# Refining a minibinder against inosine-5-monophosphate dehydrogenase

The target is inosine-5-monophosphate dehydrogenase, and the sequence used here may cover just one domain of it.

Target sequence: MVITGKIIREMRKEAELSQKRLAELVGVTQAHIAKIENERVNPRLSTVNRIMAVLSRSSIVPCRKVMKRKIISLKPEDSLIDAANLMRSAEISQIPIMDKGLCVGSITDKGLIRQLGGSMRKMRVREMMERPFPIIPADDSVEIAKGLLEHYQAVLVSERGKIAGIITKSDLLALMK

Starting binder: MERSERSERILEKALRLYARYLEGGNSGDNDDIVEDLERILSSLLRFIRRDGGFPKDEIDIIQFIAWIFRKRRRRRRRQ

Folding the sequences together gives this model.
């Protein structure tokens, strides 16, 4: 990747930093940052490296900033009818199954659809739930959650040793601005 | 044999149409079936509300099925 003044400006704006604040973090003047971004000077490599180090750290979005803290969940003993009602009322297509603070499974609208011709009225979630969602720390980059969402319908987020949030593909779409 | 048995026959018809939809395998051919299923389910819900007497679990199942087809119609209109 070729580093240009325009790329530095775009990365600074994405990091929500002013030219003044970036200058303070790098140890140069605001005017020097402005000249670099407008390509009016040839900065030293050490200066560019410090700028890129600051901007790369500031561009990491932790999962806590995108996660939903209200986790809509069910228990293994809940009915499939409870699951259907919850999916419809909350407008969600996937639900983690929780037991004693742990995710022990998951259920999806596709999974419920397969039970429509069966004993949906008599079945409990534990009888057809699927694999649990993965759990990652709240300080982990959203990019890790993005990778997991290629294989899972949701990712749970832990904070201080407990499950504190959930991330879905819809949550990641809000970041793409 | 009364209102609930009539409603059960309507639901059975809707489930058979839904099974045909799942077996069709081609979403383009299924668009009319989706619209028909949503209309049938919506009519059934209006009938149940007016006349009452239908078991709550059956109402919940019908509402879930109608929600699934409403979701599919929303996706088509967004394309």
């Amino acid at each position: 990747m070729v580093i240009t003044g325009k790329i530095i400006r775009e990365m600074r704006k994405e990091a929500e930093l002013s030219q003044k604040r970036l200058a303070e973090l790098v140890g140069v003047t605001q005017a020097h940052i402005a000249k670099i971004e407008n390509e009016r000077v040839n900065p030293r490599l050490s200066t560019v490296n410090r700028i890129m180090a600051v901007l790369s750290r500031s561009s990491i979005v932790p999962c806590r900033k995108v996660m939903k803290r209200k986790i809509i969940s069910l228990k293994p003993e809940d009915s499939l009818i409870d699951a259907a009602n919850l999916m419809r009322s909350a407008e969600i297509s996937q639900i983690p199954i929780m037991d004693k603070g742990l995710c022990v499974g998951s259920i999806t609208d596709k999974g419920l659809i397969r039970q429509l011709g069966g004993s949906m009225r008599k079945m409990r979630v534990r009888e057809m739930m699927e694999r649990p969602f993965p759990i990652i720390p709240a300080d982990d980059s959203v990019e890790i959650a993005k990778g997991l969402l290629e294989h899972y319908q949701a990712v749970l987020v832990s904070e201080r040793g407990k499950i504190a949030g959930i991330i879905t593909k819809s949550d990641l779409l809000a970041l793409m601005k | 044999m009364e209102r609930s048995e009539r409603s059960e026959r309507i639901l059975e018809k809707a489930l058979r149409l839904y099974a045909r939809y799942l077996e069709g395998g081609n979403s383009g051919d299924n668009d009319d079936i989706v619209e028909d299923l949503e209309r049938i389910l919506s009519s059934l819900l209006r009938f149940i509300r007016r006349d009452g007497g239908f078991p709550k679990d059956e109402i919940d199942i019908i509402q879930f099925i109608a929600w699934i087809f409403r979701k599919r119609r929303r996706r088509r209109r967004r394309q």

All structures here are predicted, and every binding outcome is computed from them rather than measured.

The 79-residue binder rests mainly on its helix 3. There, F64 sits among target A84, M87, D109 and L112, while W67 lies against target M87, R88 and E91. Binder I61, I65 and I68 extend this nonpolar face, and salt bridges flank it, linking binder E58, K71 and R74 to target R121, D109 and E91, respectively. From helix 1, Y18 and L22 reach target I113.

Each round mutates the baseline, meaning the best design so far.

## Round 1: Q63R

Binder Q63, on helix 3, hydrogen-bonds to target R88. Introduce Q63R and what you get is no real shift in predicted binding.

The arginine still lies against R88, but trades the hydrogen bond for a close approach of like charges, apparently at little net cost. The starting design remains the baseline.

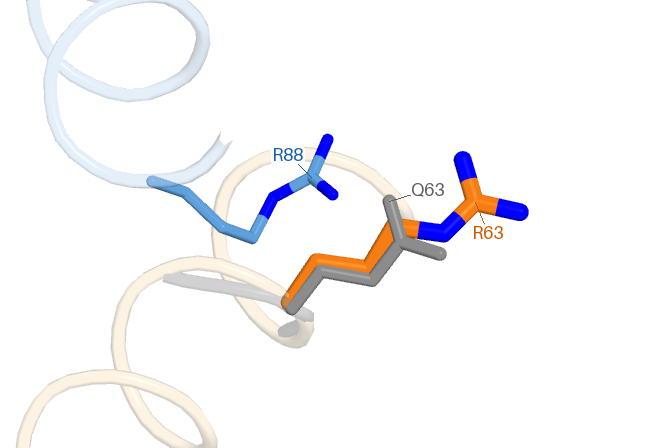
Q63R beside target R88, with the old side chain in gray, the new one in orange and target residues in blue. The close-ups each come from a single predicted structure, whose polar contacts are dashed; the text goes by what most predictions agree on, which may be fewer bonds.

## Round 2: L15I, Y18S, A19K and R72H

On helix 1, binder Y18 touches target I113 and L116. Its neighbors L15 and A19, like R72 on helix 3, make no lasting contact. Where L15I, Y18S, A19K and R72H are made, the binder's predicted affinity climbs.

I15 now meets target L116, and K19 lies along R114 and L116, hydrogen-bonding to the L116 backbone. S18 only grazes the target, and H72 stays clear. Helix 1 may gain by spreading its grip, though no single mutation can take the credit. All four enter the baseline.

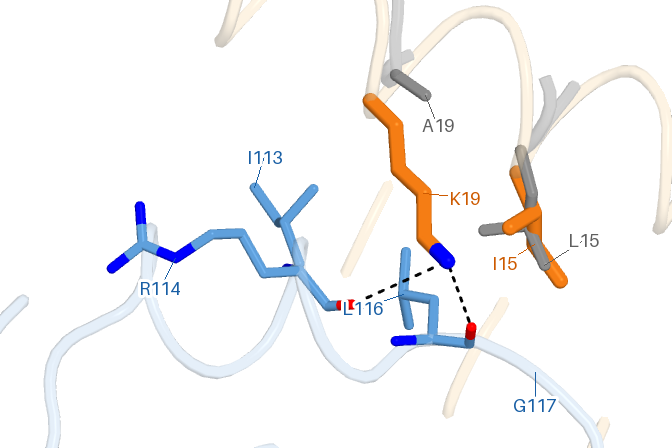
A19K and L15I near target I113, R114, L116 and G117, with the old binder laid onto the new pose.

## Round 3: I15V, S18G, L22D and I68K

Binder I15 touches target L116, S18 skims I113 and L116, L22 meets K110 and I113, and I68 meets D109 and I113. After I15V, S18G, L22D and I68K, modelled binding deteriorates.

K68 forms a salt bridge with target D109, while D22 loses K110. Placing charges against nonpolar I113 may cost more than the bridge returns, and glycine may loosen helix 1. The set is discarded.

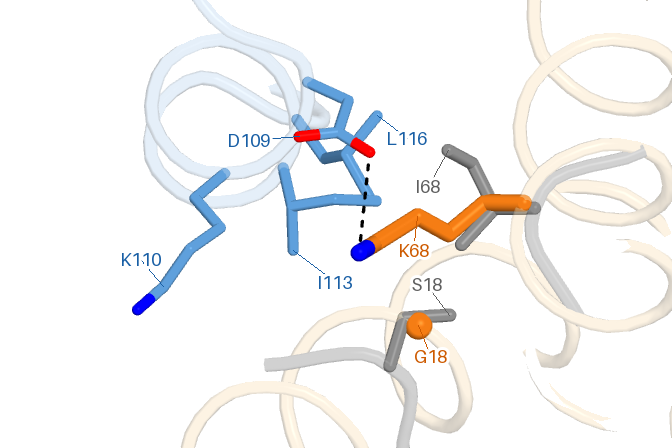
I68K and S18G with target D109, K110, I113 and L116.

## Round 4: K19R and D60S

Binder K19 hydrogen-bonds to the backbone of target L116. D60, on helix 3, touches target I81 and hydrogen-bonds to N85. Were the binder to take on K19R and D60S, the expected result would be little change in binding.

R19 bonds to the backbone of both I113 and L116, and S60 keeps the N85 bond while leaving I81. Both replacements preserve a polar role, which may explain the tie. Neither is kept.

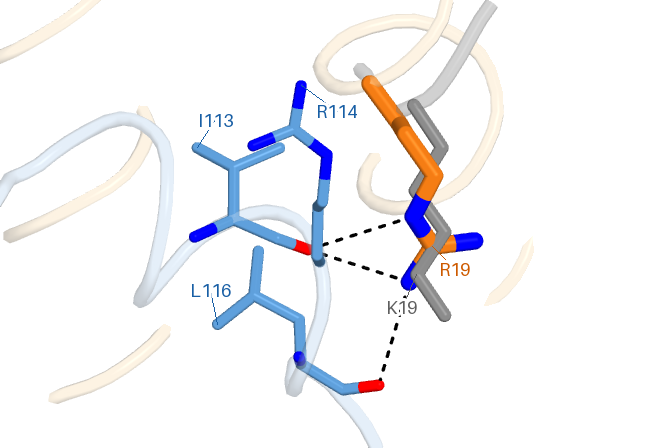
K19R near target I113, R114 and L116.

## Round 5: F64I and I68V

Binder F64 nestles among target A84, M87, D109 and L112, with I68 one helical turn along, against D109 and I113. In the predictions, F64I with I68V appears to compromise binding severely.

The binder can no longer be placed reliably, so there are no new contacts to read. Both side chains shrink, plausibly leaving the center of the interface underfilled. The baseline stands.

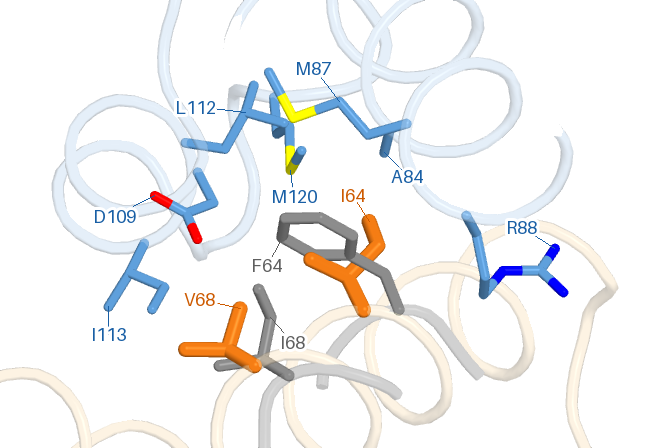
F64I and I68V with target A84, M87, R88, D109, L112, I113 and M120.

## Round 6: D57E, E58L, D60N and F64M

On helix 3, binder D57 and E58 both form salt bridges with target R121, D60 bonds to N85, and F64 occupies its largely nonpolar pocket. Introduce D57E, E58L, D60N and F64M and what you get is a steep decline in predicted binding.

Again no trustworthy pose emerges. Both rounds that replace F64 end this way, suggesting that its ring matters, although removing two negative charges could also contribute here. All four mutations are dropped.

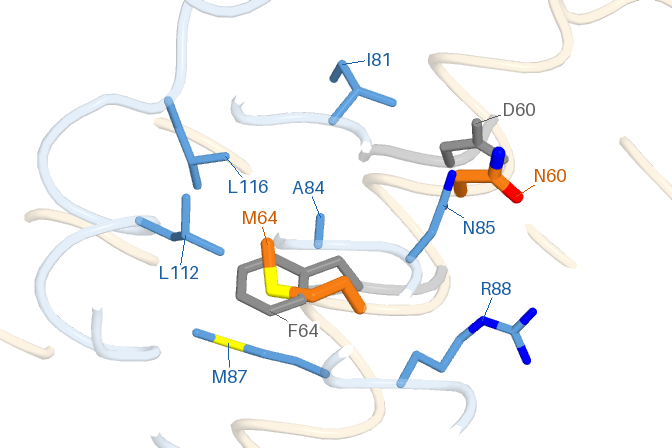
F64M and D60N with target I81, A84, N85, M87, R88, L112 and L116.

## Round 7: L22W and D60L

Binder L22 touches target K110 and I113, while D60 contacts I81 and bonds to N85. Where L22W and D60L are made, computed affinity is essentially preserved.

W22 touches only I113. L60 rests against I81 and N85 without a hydrogen bond, and binder Q63 loses its bond to R88. Nonpolar contact may make up for the lost bonds. The baseline is unchanged.

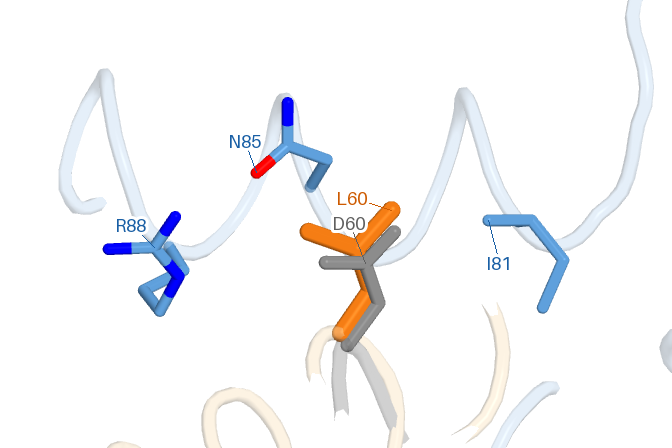
D60L beside target I81, N85 and R88.

## Round 8: L22V

Binder L22 sits on helix 1 against target K110 and I113. After L22V, predicted binding improves.

Valine keeps both contacts and adds R114. Its compact, branched shape may seat better between I113 and the aliphatic stems of the two basic residues. Since it is the only change, L22V earns the credit, and it joins the baseline.

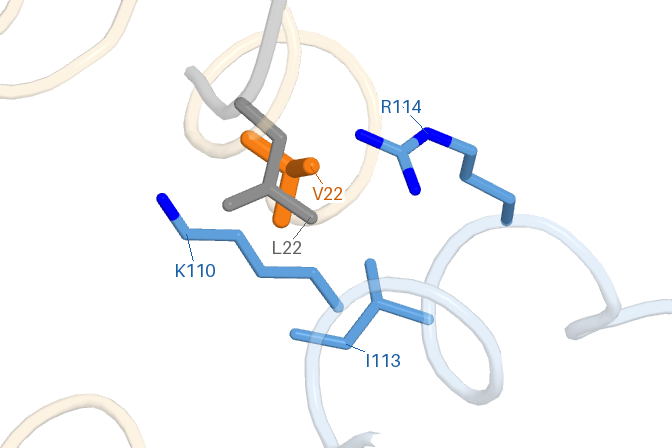
L22V with target K110, I113 and R114.

## Round 9: G53D

Binder G53 lies in a loop and has no regular partner on the target. Were the binder to take on G53D, the modelled result would be much the same binding.

The aspartate also stays off the target, so its charge presumably has nothing to act on. It is not retained.

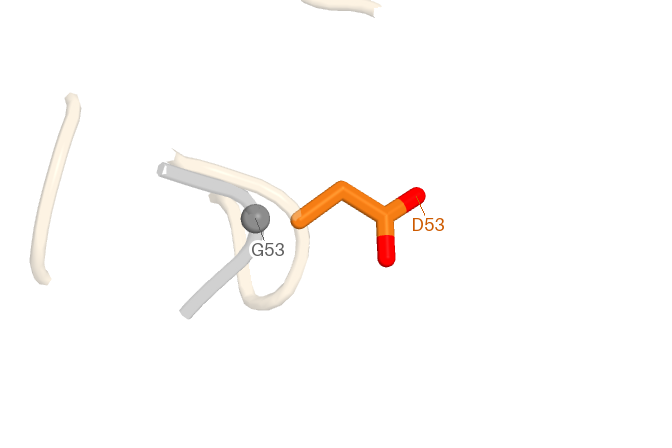
G53D, with no target residue close enough to draw.

## Round 10: Q63R and I65L

On helix 3, binder Q63 hydrogen-bonds to target R88, and I65 touches L116. By the computation, Q63R with I65L appears to boost binding.

L65 spans target I113 and L116, and binder I61 gains L116, although I68 lets go of I113. R63 lies against R88 without the hydrogen bond. Q63R alone was neutral in round 1, which points to leucine's fit as the likelier cause, but that test used an earlier baseline. Both mutations are carried forward.

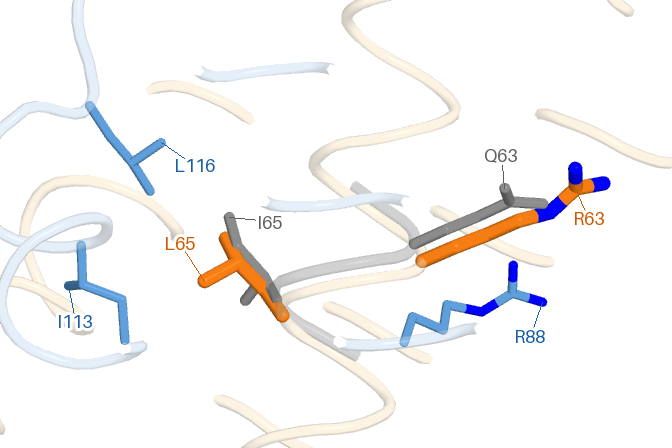
I65L and Q63R with target R88, I113 and L116.

## Round 11: K19D, E58W, L65M and I68L

Binder K19 holds the backbone of target L116, E58 pairs with R121, L65 covers I113 and L116, and I68 touches D109. Introduce K19D, E58W, L65M and I68L and what you get is a sharp fall in expected binding.

D19, short and unable to donate a side-chain hydrogen bond, leaves the target. W58 touches R121 but cannot form a salt bridge. M65 loses I113, which L68 picks up. Any of these losses could be responsible, and the set is rejected.

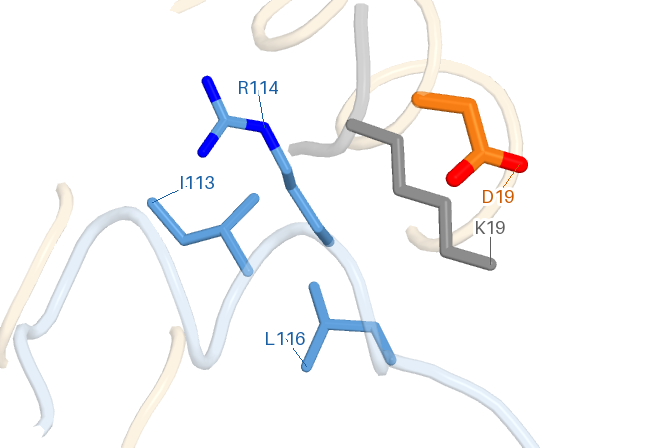
K19D near target I113, R114 and L116.

## Round 12: F54A

Binder F54 is a loop residue without sustained target contact. Where F54A is made, predicted affinity slips.

Alanine makes no contact either, so the interface does not explain the drop. The ring may support the binder's own fold. F54 stays.

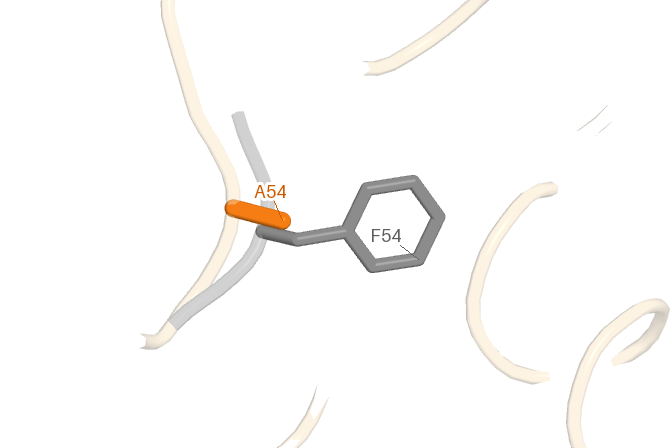
F54A, with no target residue within drawing range.

## Round 13: R9L

Binder R9, on helix 1, does not engage the target. After R9L, computed binding remains comparable.

Leucine is likewise out of contact, which probably explains why removing the charge matters so little. The baseline keeps R9.

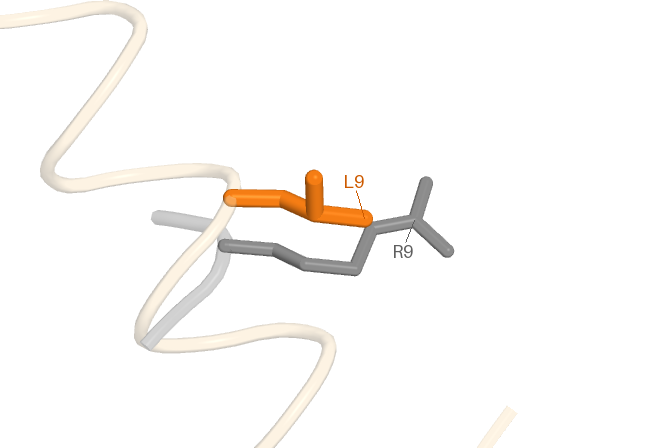
R9L, with no target residue near enough to show.

## Round 14: R3M and N26A

Binder R3 and N26 sit in loops, and neither has a stable contact with the target. Were the binder to take on R3M and N26A, the predicted result would be no appreciable change in binding.

Both replacements remain outside the interface, so these positions seem tolerant. Neither mutation is adopted.

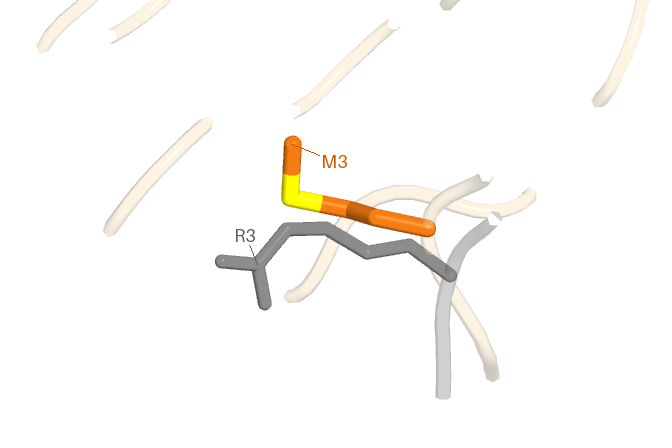
R3M, with no target residue close enough to appear.

## Round 15: S18K

Binder S18, on helix 1, just brushes target I113. In the models, S18K appears to weaken binding greatly.

K18 hydrogen-bonds to the backbone of target I113 and L116. However, binder K19 loses its own backbone bond and its I113 contact, and I15 loses L116. The new lysine seems to displace its neighbors, showing how an added hydrogen bond can accompany a net loss. Serine is retained.

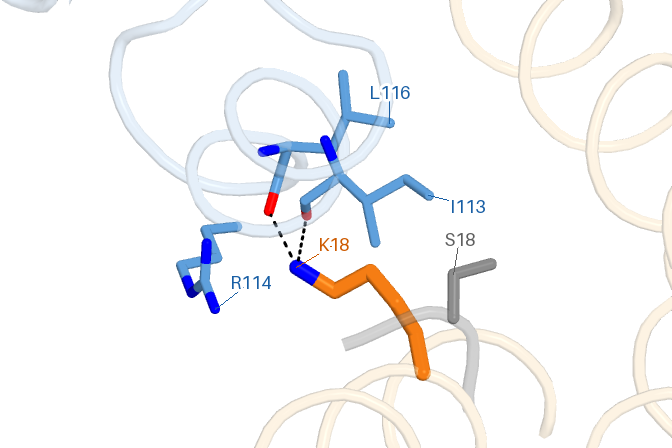
S18K with target I113, R114 and L116.

## Round 16: I15V, E58W, D60E and R63A

Binder I15 touches target L116, E58 pairs with R121, D60 bonds to N85, and R63 lies along R88. Introduce I15V, E58W, D60E and R63A and what you get is a large decline in modelled binding.

V15 and A63 keep their partners, but W58 hardly reaches R121 and E60 loses the N85 hydrogen bond. That bond was dispensable in round 7, making the broken salt bridge the stronger suspect, though it is not tested alone. None is kept.

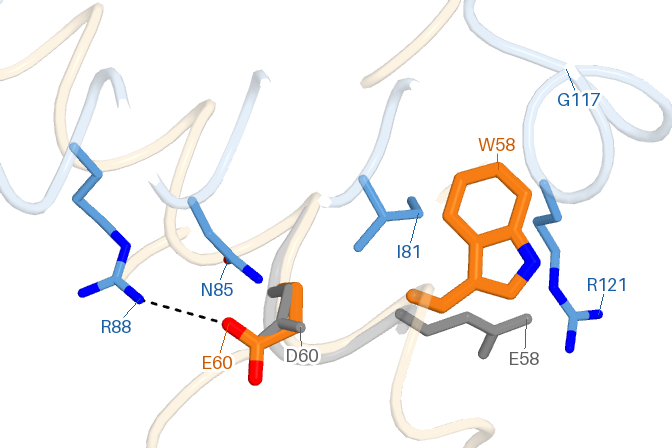
D60E and E58W with target I81, N85, R88, G117 and R121.

## Round 17: E58D and L65V

Binder E58 rests against target R121 and forms a salt bridge with it, while L65 spans I113 and L116. Where E58D and L65V are made, predicted affinity drops steeply.

D58 keeps the salt bridge but no longer nestles against R121. V65 loses I113, and binder I61 loses L116. Both replacements preserve the chemistry while shortening the side chain, so reach probably matters at one or both positions. The baseline holds.

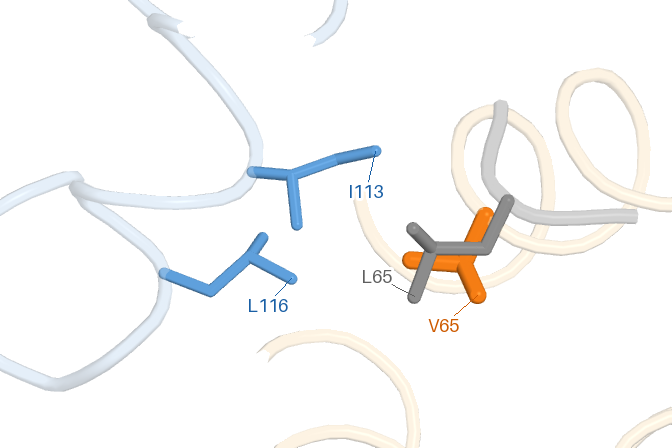
L65V beside target I113 and L116.

## What the target wants from a binder

The best design is the baseline from round 10, carrying L15I, Y18S, A19K, L22V, Q63R, I65L and R72H. Its modelled interface is confident, and it is predicted to bind far better than the start.

Final binder: MERSERSERILEKAIRLSKRYVEGGNSGDNDDIVEDLERILSSLLRFIRRDGGFPKDEIDIIRFLAWIFRKHRRRRRRQ

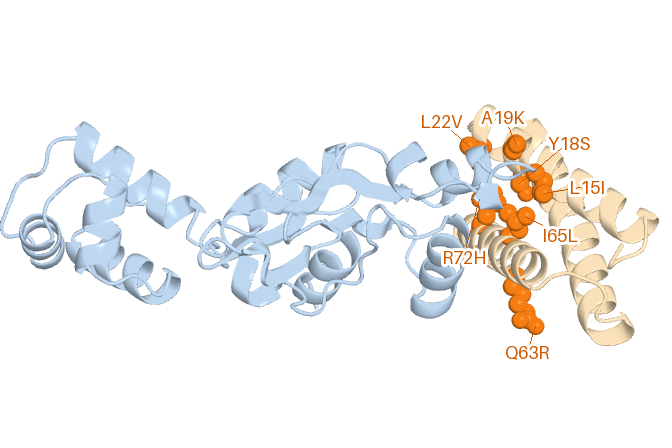
The final complex, with the target in pale blue, the binder in pale orange and side chains that differ from the start as orange spheres.

The predictions favor a nonpolar center on helix 3. Binder F64 fills the pocket by target A84, M87 and L112, and L65 covers I113 and L116, supported by I61 and I68. W67, never varied, lies over target M87 and R88. Around this center, the favored design offers acidic D57 and E58 to target R121, while binder positions 60 and 63 accept more varied chemistry.

On helix 1, the predictions favor I15 against target L116, a small serine at 18, lysine or arginine at 19 to reach the target backbone, and a compact valine at 22.

They disfavor lysine at 18 and alanine in place of F54, even though F54 lies off the interface. With less certainty, because these changes came in groups, they also argue against replacing F64 or E58, shortening L65, and putting acidic residues at 19 or 22 or a lysine at 68.